Engineer: The surface in question is a patch of aromatic side chains, bordered by loops and basic residues, on a DUF1905 domain-containing protein from Alphaproteobacteria. A nanobody covers it, mainly with CDR3.

Target: MTGTYRFASTIWRYPGEAAWRFVTLPEPISREIQLFHPRRAGFGSVKVTAAIGGSEWRTSLFPDKKTGRYLLPIKADVRKKEHLEDGAELEVSLVVPCD

Starting nanobody: EVQLVESGGGLVQPGGSLRLSCAASGRTFSSYNMAWFRQAPGQEREFVAGISSDGSRTLYADSVRGRFTNSRDNSKNTLYLQMNSLRAEDTAVYYCAANDLDFTSGVSHQFFWEYWGQGTLVTVSS

Structure prediction before any mutation:
Amino acid sequence: MTGTYRFASTIWRYPGEAAWRFVTLPEPISREIQLFHPRRAGFGSVKVTAAIGGSEWRTSLFPDKKTGRYLLPIKADVRKKEHLEDGAELEVSLVVPCD
Amino acid sequence: EVQLVESGGGLVQPGGSLRLSCAASGRTFSSYNMAWFRQAPGQEREFVAGISSDGSRTLYADSVRGRFTNSRDNSKNTLYLQMNSLRAEDTAVYYCAANDLDFTSGVSHQFFWEYWGQGTLVTVSS
Repeated sequence: MTGTYRFASTIWRYPGEAAWRFVTLPEPISREIQLFHPRRAGFGSVKVTAAIGGSEWRTSLFPDKKTGRYLLPIKADVRKKEHLEDGAELEVSLVVPCD
Repeated sequence: EVQLVESGGGLVQPGGSLRLSCAASGRTFSSYNMAWFRQAPGQEREFVAGISSDGSRTLYADSVRGRFTNSRDNSKNTLYLQMNSLRAEDTAVYYCAANDLDFTSGVSHQFFWEYWGQGTLVTVSS
């Protein structure tokens, strides 16, 4: 079952020296993905196609065990193209492919 | 989807050398960062070495810096780990891994690696 999700979120910087940037998915969307999209890779990641502004790319959601919510990484080339800084609010579209 | 298969493990004496290979098949190898991790019995899987998708950046765990060299050949879809001056504490199952995140110091965290091989055993003993 293919899932399509849209939400607003804020870019945040992963703590420490990693320099990664993420948005956190809303809890209801994270819960729905956990229930209806059981395919996993690595340490529980979920493959998605993400879209922000004029950018669309394949990536993965990573589970945050402390919150039960998924993290979506926002790569440097997407942030540059879409002019996204830390703390930026943005609308995200996700497509989660069928099992 | 990418599949990863490690090879080259074996038994070696302290001070010896081994070269590990990781063959990748499936989606384009050149779009992935690659890394080696290792796991000794009873221990957590630990980062050994990482290399960016174009090969321009490398990172090493302090315990292997100067002894191990991580490299890749994108034309052959293969990742290599040259291990020199091997020590008993290098004994472990060695895994290759791939991801398509930004290549940063955070690549040392096993959680953010999407694809993993099945591992190859390296034993360093006399």

Analyst: Every structure and binding effect here is a computed estimate, presumably sensible but never measured. Numbering runs sequentially along each chain, and all mutations are in the nanobody's CDR3.

Engineer: What do Asp100→Asn and Tyr115→Asn do?

Analyst: Predicted binding is essentially unchanged, so the starting sequence remains the working design. Position 100 trades a backbone hydrogen bond to target Lys75 for a bond to target Arg58's backbone. Asn115 preserves tyrosine's hydrogen bond to target Lys47, though the nanobody's Glu114 loses several contacts.

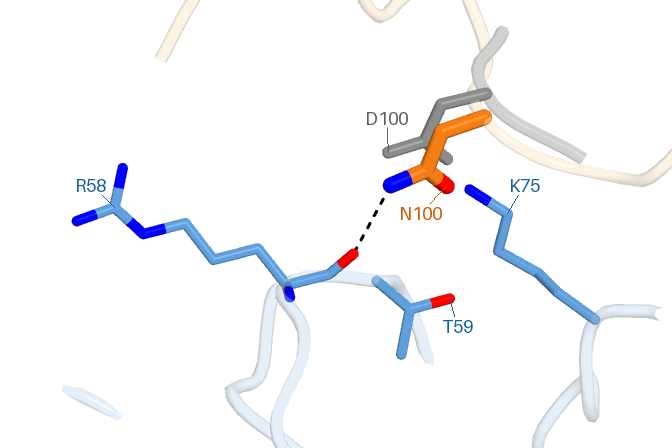
Asp100→Asn near target Arg58, Thr59 and Lys75, with the old side chain gray, the new orange and target residues blue. Each close-up shows one of several predicted models, with close polar atoms joined by dashes; the discussion ignores those that don't recur across predictions.

Engineer: And Asp102→Thr?

Analyst: It is predicted to diminish binding sharply. Asp102 forms a salt bridge with target Arg79 and hydrogen bonds with target Ala76 and Trp20. The variant has no reliable placement, plausibly because neutral threonine cannot replace that charge pair.

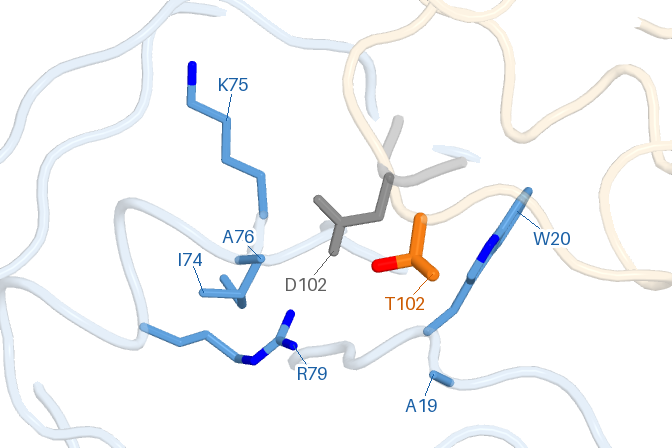
Asp102→Thr among target Trp20, Lys75, Ala76 and Arg79.

Engineer: What about Phe112→Leu?

Analyst: This too is predicted to diminish binding greatly. Phe112 nestles among target Tyr14, Trp20, Phe22 and Phe62. Leucine is smaller and lacks a flat ring to fit those aromatics, which may be why no convincing complex emerges.

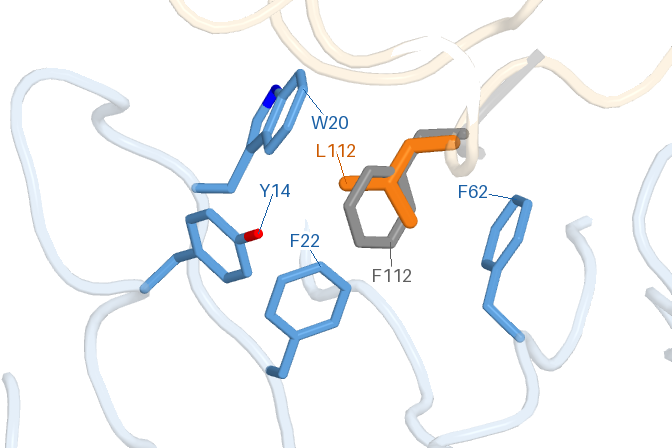
Phe112→Leu beside target Tyr14, Trp20, Phe22 and Phe62.

Engineer: Leu101→Phe with Glu114→Gln?

Analyst: Together they are predicted to diminish binding severely, leaving the docking uncertain. Leu101 rests against target Trp20, Phe62 and Pro73, where a ring might be crowded. Glutamine gives up Glu114's salt bridge to target Lys47. Either could be responsible.

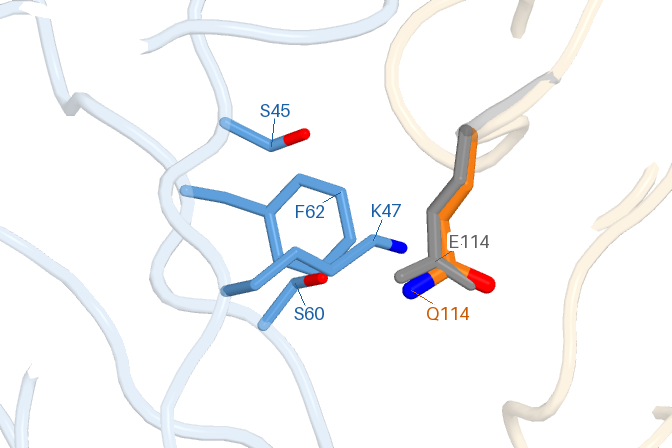
Glu114→Gln, overlaid on the earlier pose, near target Lys47, Ser60 and Phe62.

Engineer: How do Leu101→Val and Asp102→Ser fare?

Analyst: They are expected to diminish binding heavily, again without a dependable pose. Valine shortens a hydrophobic contact and serine removes the charge facing target Arg79. Their separate effects are unknown.

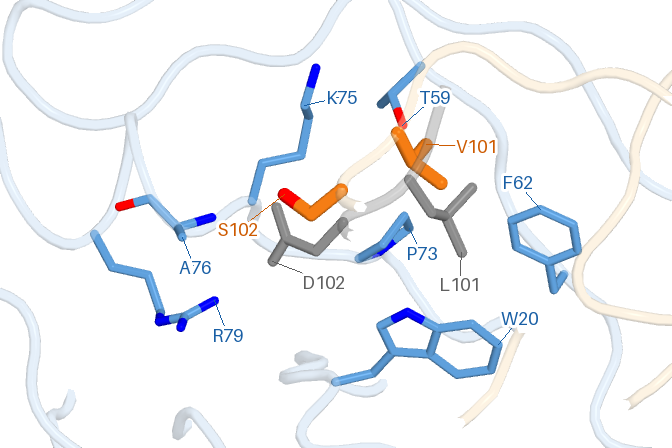
Leu101→Val and Asp102→Ser, overlaid on the earlier pose, near target Trp20, Phe62, Pro73 and Arg79.

Engineer: What happens with Asp100→Ser?

Analyst: It is predicted to boost binding, and this becomes the working design. Serine only grazes target Lys75, where aspartate's backbone made a hydrogen bond, and the nanobody's Glu114 loses its salt bridge. The contacts don't explain the gain.

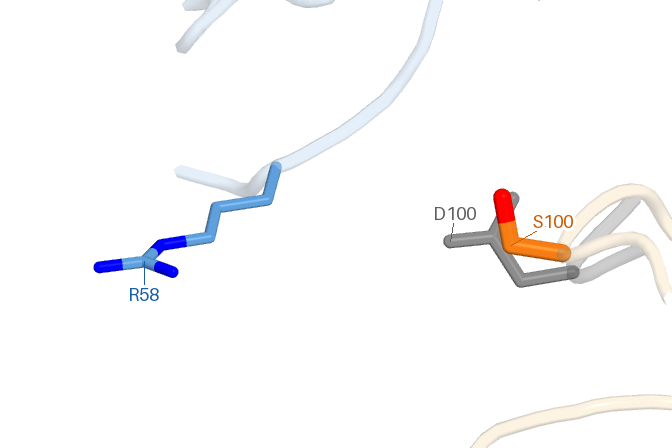
Asp100→Ser next to target Arg58.

Engineer: Then Ser105→Asn?

Analyst: Predicted binding holds about level, so Ser105 stays. Serine hydrogen bonds to the backbone of target Glu17, and asparagine also bonds to that residue, apparently an even exchange.

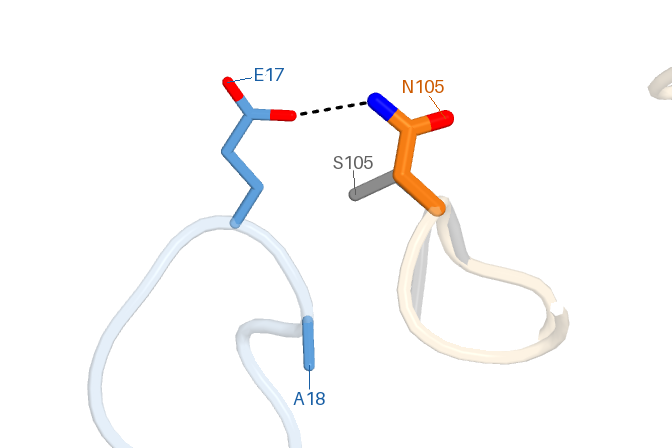
Ser105→Asn near target Glu17 and Ala18.

Engineer: And Glu114→Val?

Analyst: In this Ser100 design, it is predicted to diminish binding drastically. Glu114 pairs backbones with target Gly42, hydrogen bonds to target Ser60 and leans on target Phe62. Valine cannot make a side-chain hydrogen bond, but with no trustworthy pose, the cause is unclear.

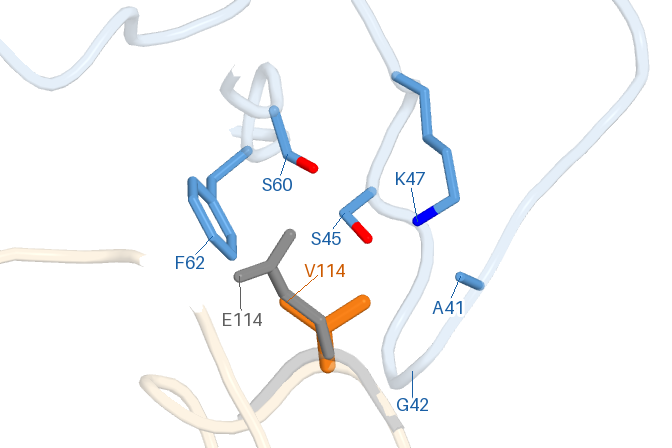
Glu114→Val, overlaid on the earlier pose, near target Gly42, Lys47, Ser60 and Phe62.

Engineer: What of Leu101→Val with Phe112→Trp?

Analyst: The pair is predicted to diminish binding steeply, and the nanobody finds no clear position. Both original residues touch target Trp20 and Phe62. Shrinking one while enlarging the other may spoil a shared fit.

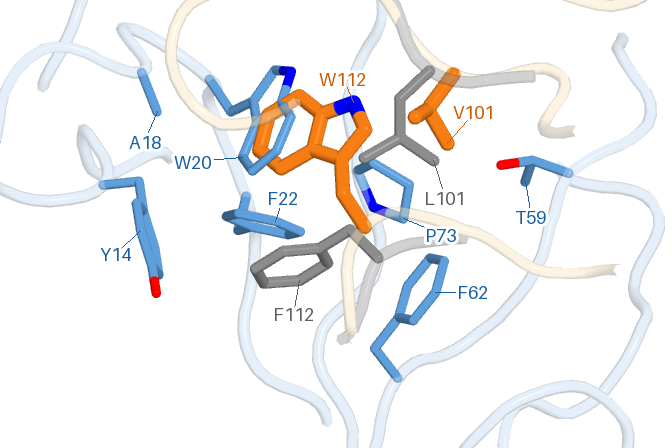
Leu101→Val and Phe112→Trp, overlaid on the earlier pose, near target Tyr14, Trp20, Phe22 and Phe62.

Engineer: Suppose Ser100→Asp accompanies Glu114→Val?

Analyst: That is predicted to boost binding, giving a new working design that differs from the start only by Val114. Valine retains the backbone bond to target Gly42 and the packing against target Phe62, while Asp100 merely brushes target Arg58, Thr59 and Lys75. So valine's effect depends on position 100. Perhaps this basic surface favors keeping one of the two acids, though the contacts don't establish that.

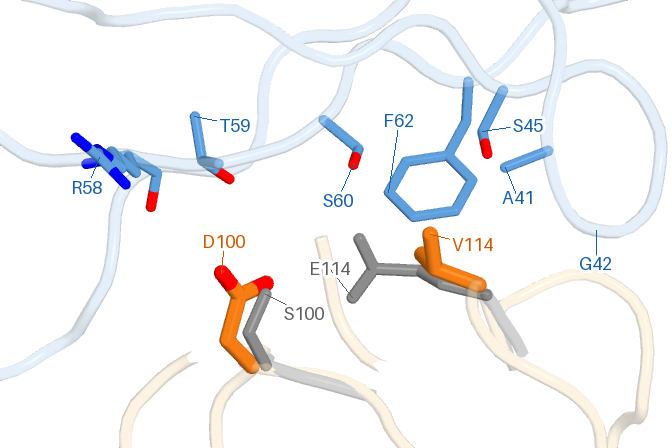
Ser100→Asp and Glu114→Val near target Gly42, Arg58, Thr59 and Phe62.

Engineer: How about Asp102→Asn and Phe111→Val?

Analyst: They are predicted to diminish binding strongly, with no credible docking. Asparagine keeps aspartate's shape but lacks its charge for target Arg79. Valine removes a ring lying against target Phe43, Phe62 and Pro63. Both losses could matter.

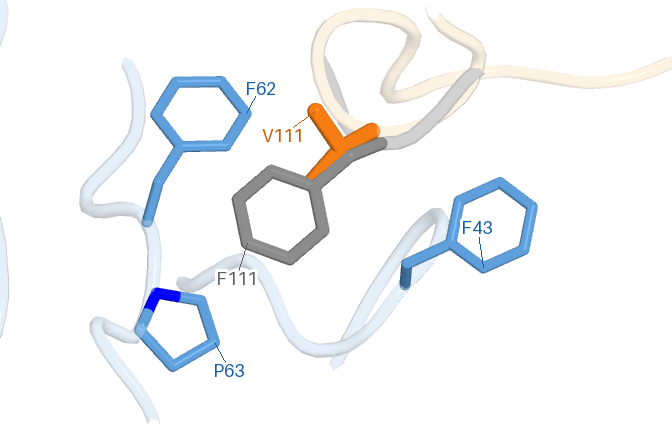
Phe111→Val, overlaid on the earlier pose, beside target Phe43, Phe62 and Pro63.

Engineer: And Ser105→Asn with Gln110→Met?

Analyst: This combination is predicted to boost binding, and both enter the working design. Ser105 by now only skims target Glu17 and Ala18, and asparagine makes no lasting contact. Methionine lies against target Phe43, as glutamine did, and its nonpolar chain may suit the ring better. It is the likelier contributor, but is never tried alone.

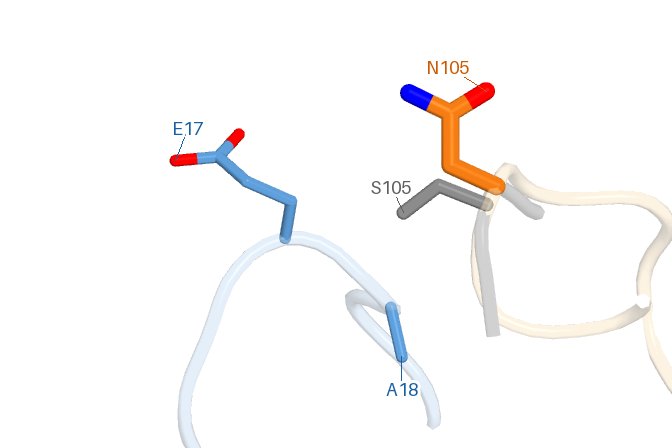
Ser105→Asn near target Glu17 and Ala18.

Engineer: What do Asp100→Tyr and Tyr115→Phe give?

Analyst: They are predicted to diminish binding substantially. Tyr100 presses against target Arg58 and Thr59, which aspartate hardly reached, and Phe115 still meets target Lys47. However, the nanobody's Leu101 and Phe111 both lose target Phe62, suggesting that added packing at the edge comes at the center's expense.

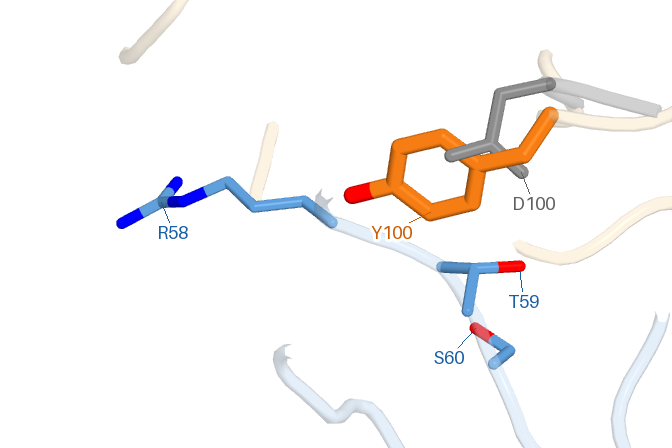
Asp100→Tyr beside target Arg58, Thr59 and Ser60.

Engineer: Asp100→Ser together with Phe112→Leu?

Analyst: These are expected to diminish binding greatly, and no reliable pose appears. They remove the ring from the target's aromatic cluster and pair Ser100 with Val114, each already unfavorable in an earlier round.

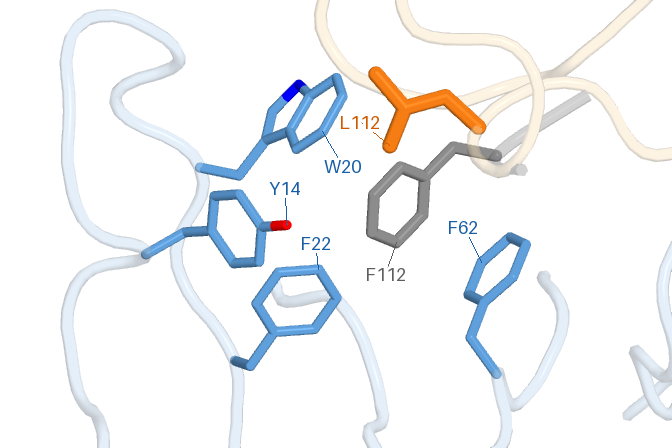
Phe112→Leu, overlaid on the earlier pose, among target Tyr14, Trp20, Phe22 and Phe62.

Engineer: And Phe112→Leu with Tyr115→Glu?

Analyst: Again the mutations are predicted to diminish binding sharply. Leucine reaches target Trp20 and Phe62 but misses Tyr14 and Phe22, and the nanobody's Leu101 and Phe111 lose packing too. Glu115 replaces simple contact with target Lys47 by a salt bridge, which apparently cannot compensate.

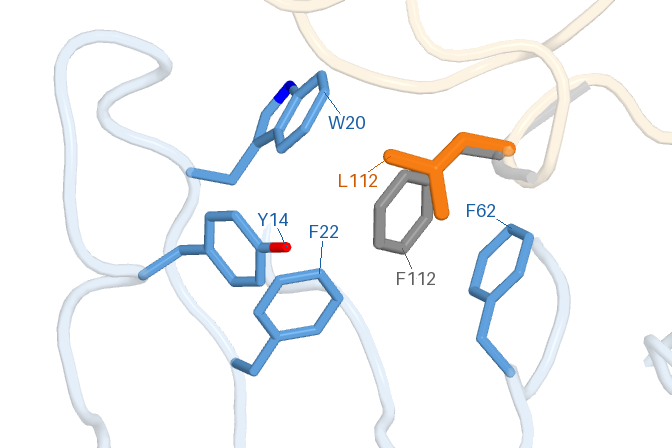
Phe112→Leu facing target Tyr14, Trp20, Phe22 and Phe62.

Engineer: What about Asp100→Asn and Thr104→Asp?

Analyst: They are predicted to diminish binding, plainly though less severely. Thr104 hydrogen bonds to target Trp20 and the backbone of Ala18. Aspartate touches both but bonds to target Ala19's backbone instead, while Asn100 gains a bond to target Arg58's backbone. Losing threonine's bonds may be the cost, though position 100 could contribute.

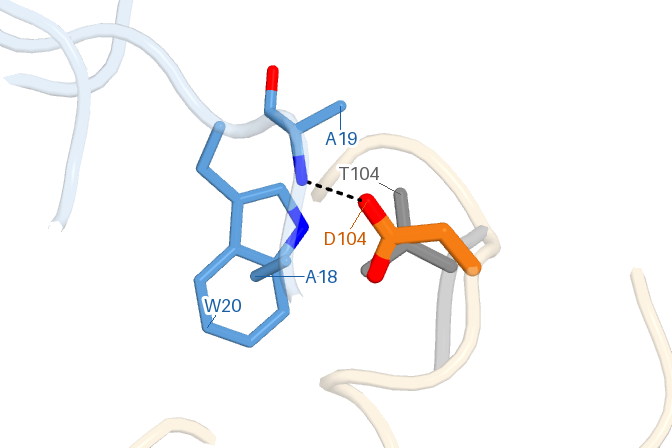
Thr104→Asp near target Ala18, Ala19 and Trp20.

Engineer: And Thr104→Ile with Tyr115→Phe?

Analyst: The pair is predicted to diminish binding by a wide margin. Isoleucine contacts target Ala18, Ala19 and Trp20 but has no hydroxyl for threonine's hydrogen bonds. Phe115 scarcely reaches target Lys47, where tyrosine rested. Either missing hydroxyl could matter.

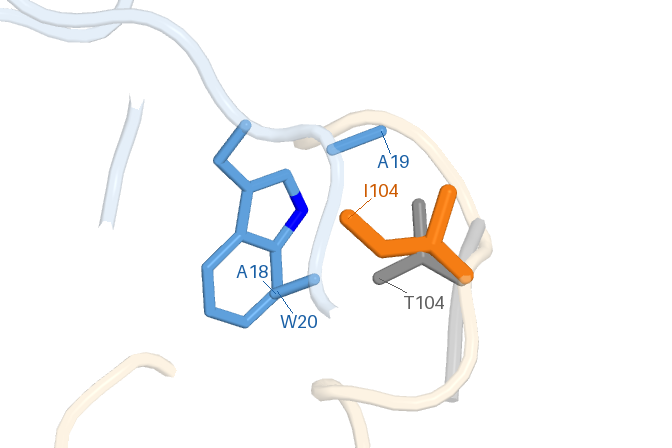
Thr104→Ile against target Ala18, Ala19 and Trp20.

Engineer: Which design comes out best overall?

Analyst: The one carrying Ser105→Asn, Gln110→Met and Glu114→Val. It is predicted to bind far better than the start, with moderate confidence in the modelled interface.

Final nanobody: EVQLVESGGGLVQPGGSLRLSCAASGRTFSSYNMAWFRQAPGQEREFVAGISSDGSRTLYADSVRGRFTNSRDNSKNTLYLQMNSLRAEDTAVYYCAANDLDFTNGVSHMFFWVYWGQGTLVTVSS

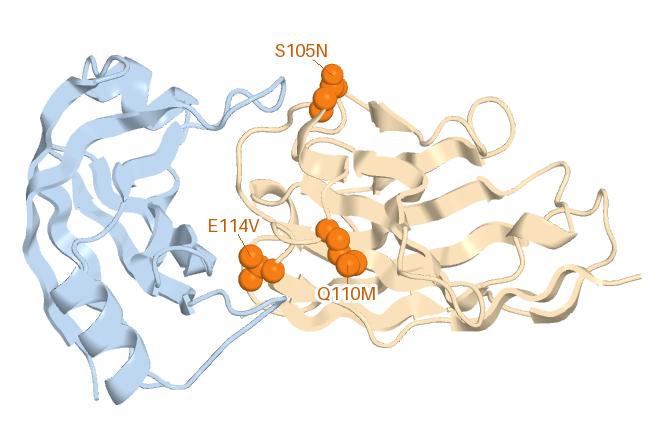
The final complex, with the target pale blue, the nanobody pale orange and side chains differing from the start as orange spheres.

Engineer: So what does this target want from a binder?

Analyst: The predictions favor a close hydrophobic fit around target Trp20 and Phe62, supplied by the nanobody's Phe112, Leu101 and Phe111. The evidence is clearest for the ring at 112, since the other two change only in pairs. They also favor Asp102's negative charge opposite target Arg79 and, less certainly, Thr104's hydroxyl beside target Ala18 and Trp20.

Around that center, they favor nonpolar Met110 against target Phe43, and Val114 provided it comes with Asp100. Position 105 accepts serine or asparagine, and Tyr115 is a sensible choice by target Lys47. They argue against resizing the central hydrophobic residues, neutralizing Asp102, combining Ser100 with Val114, or adding contacts at the edge while the aromatic packing loosens.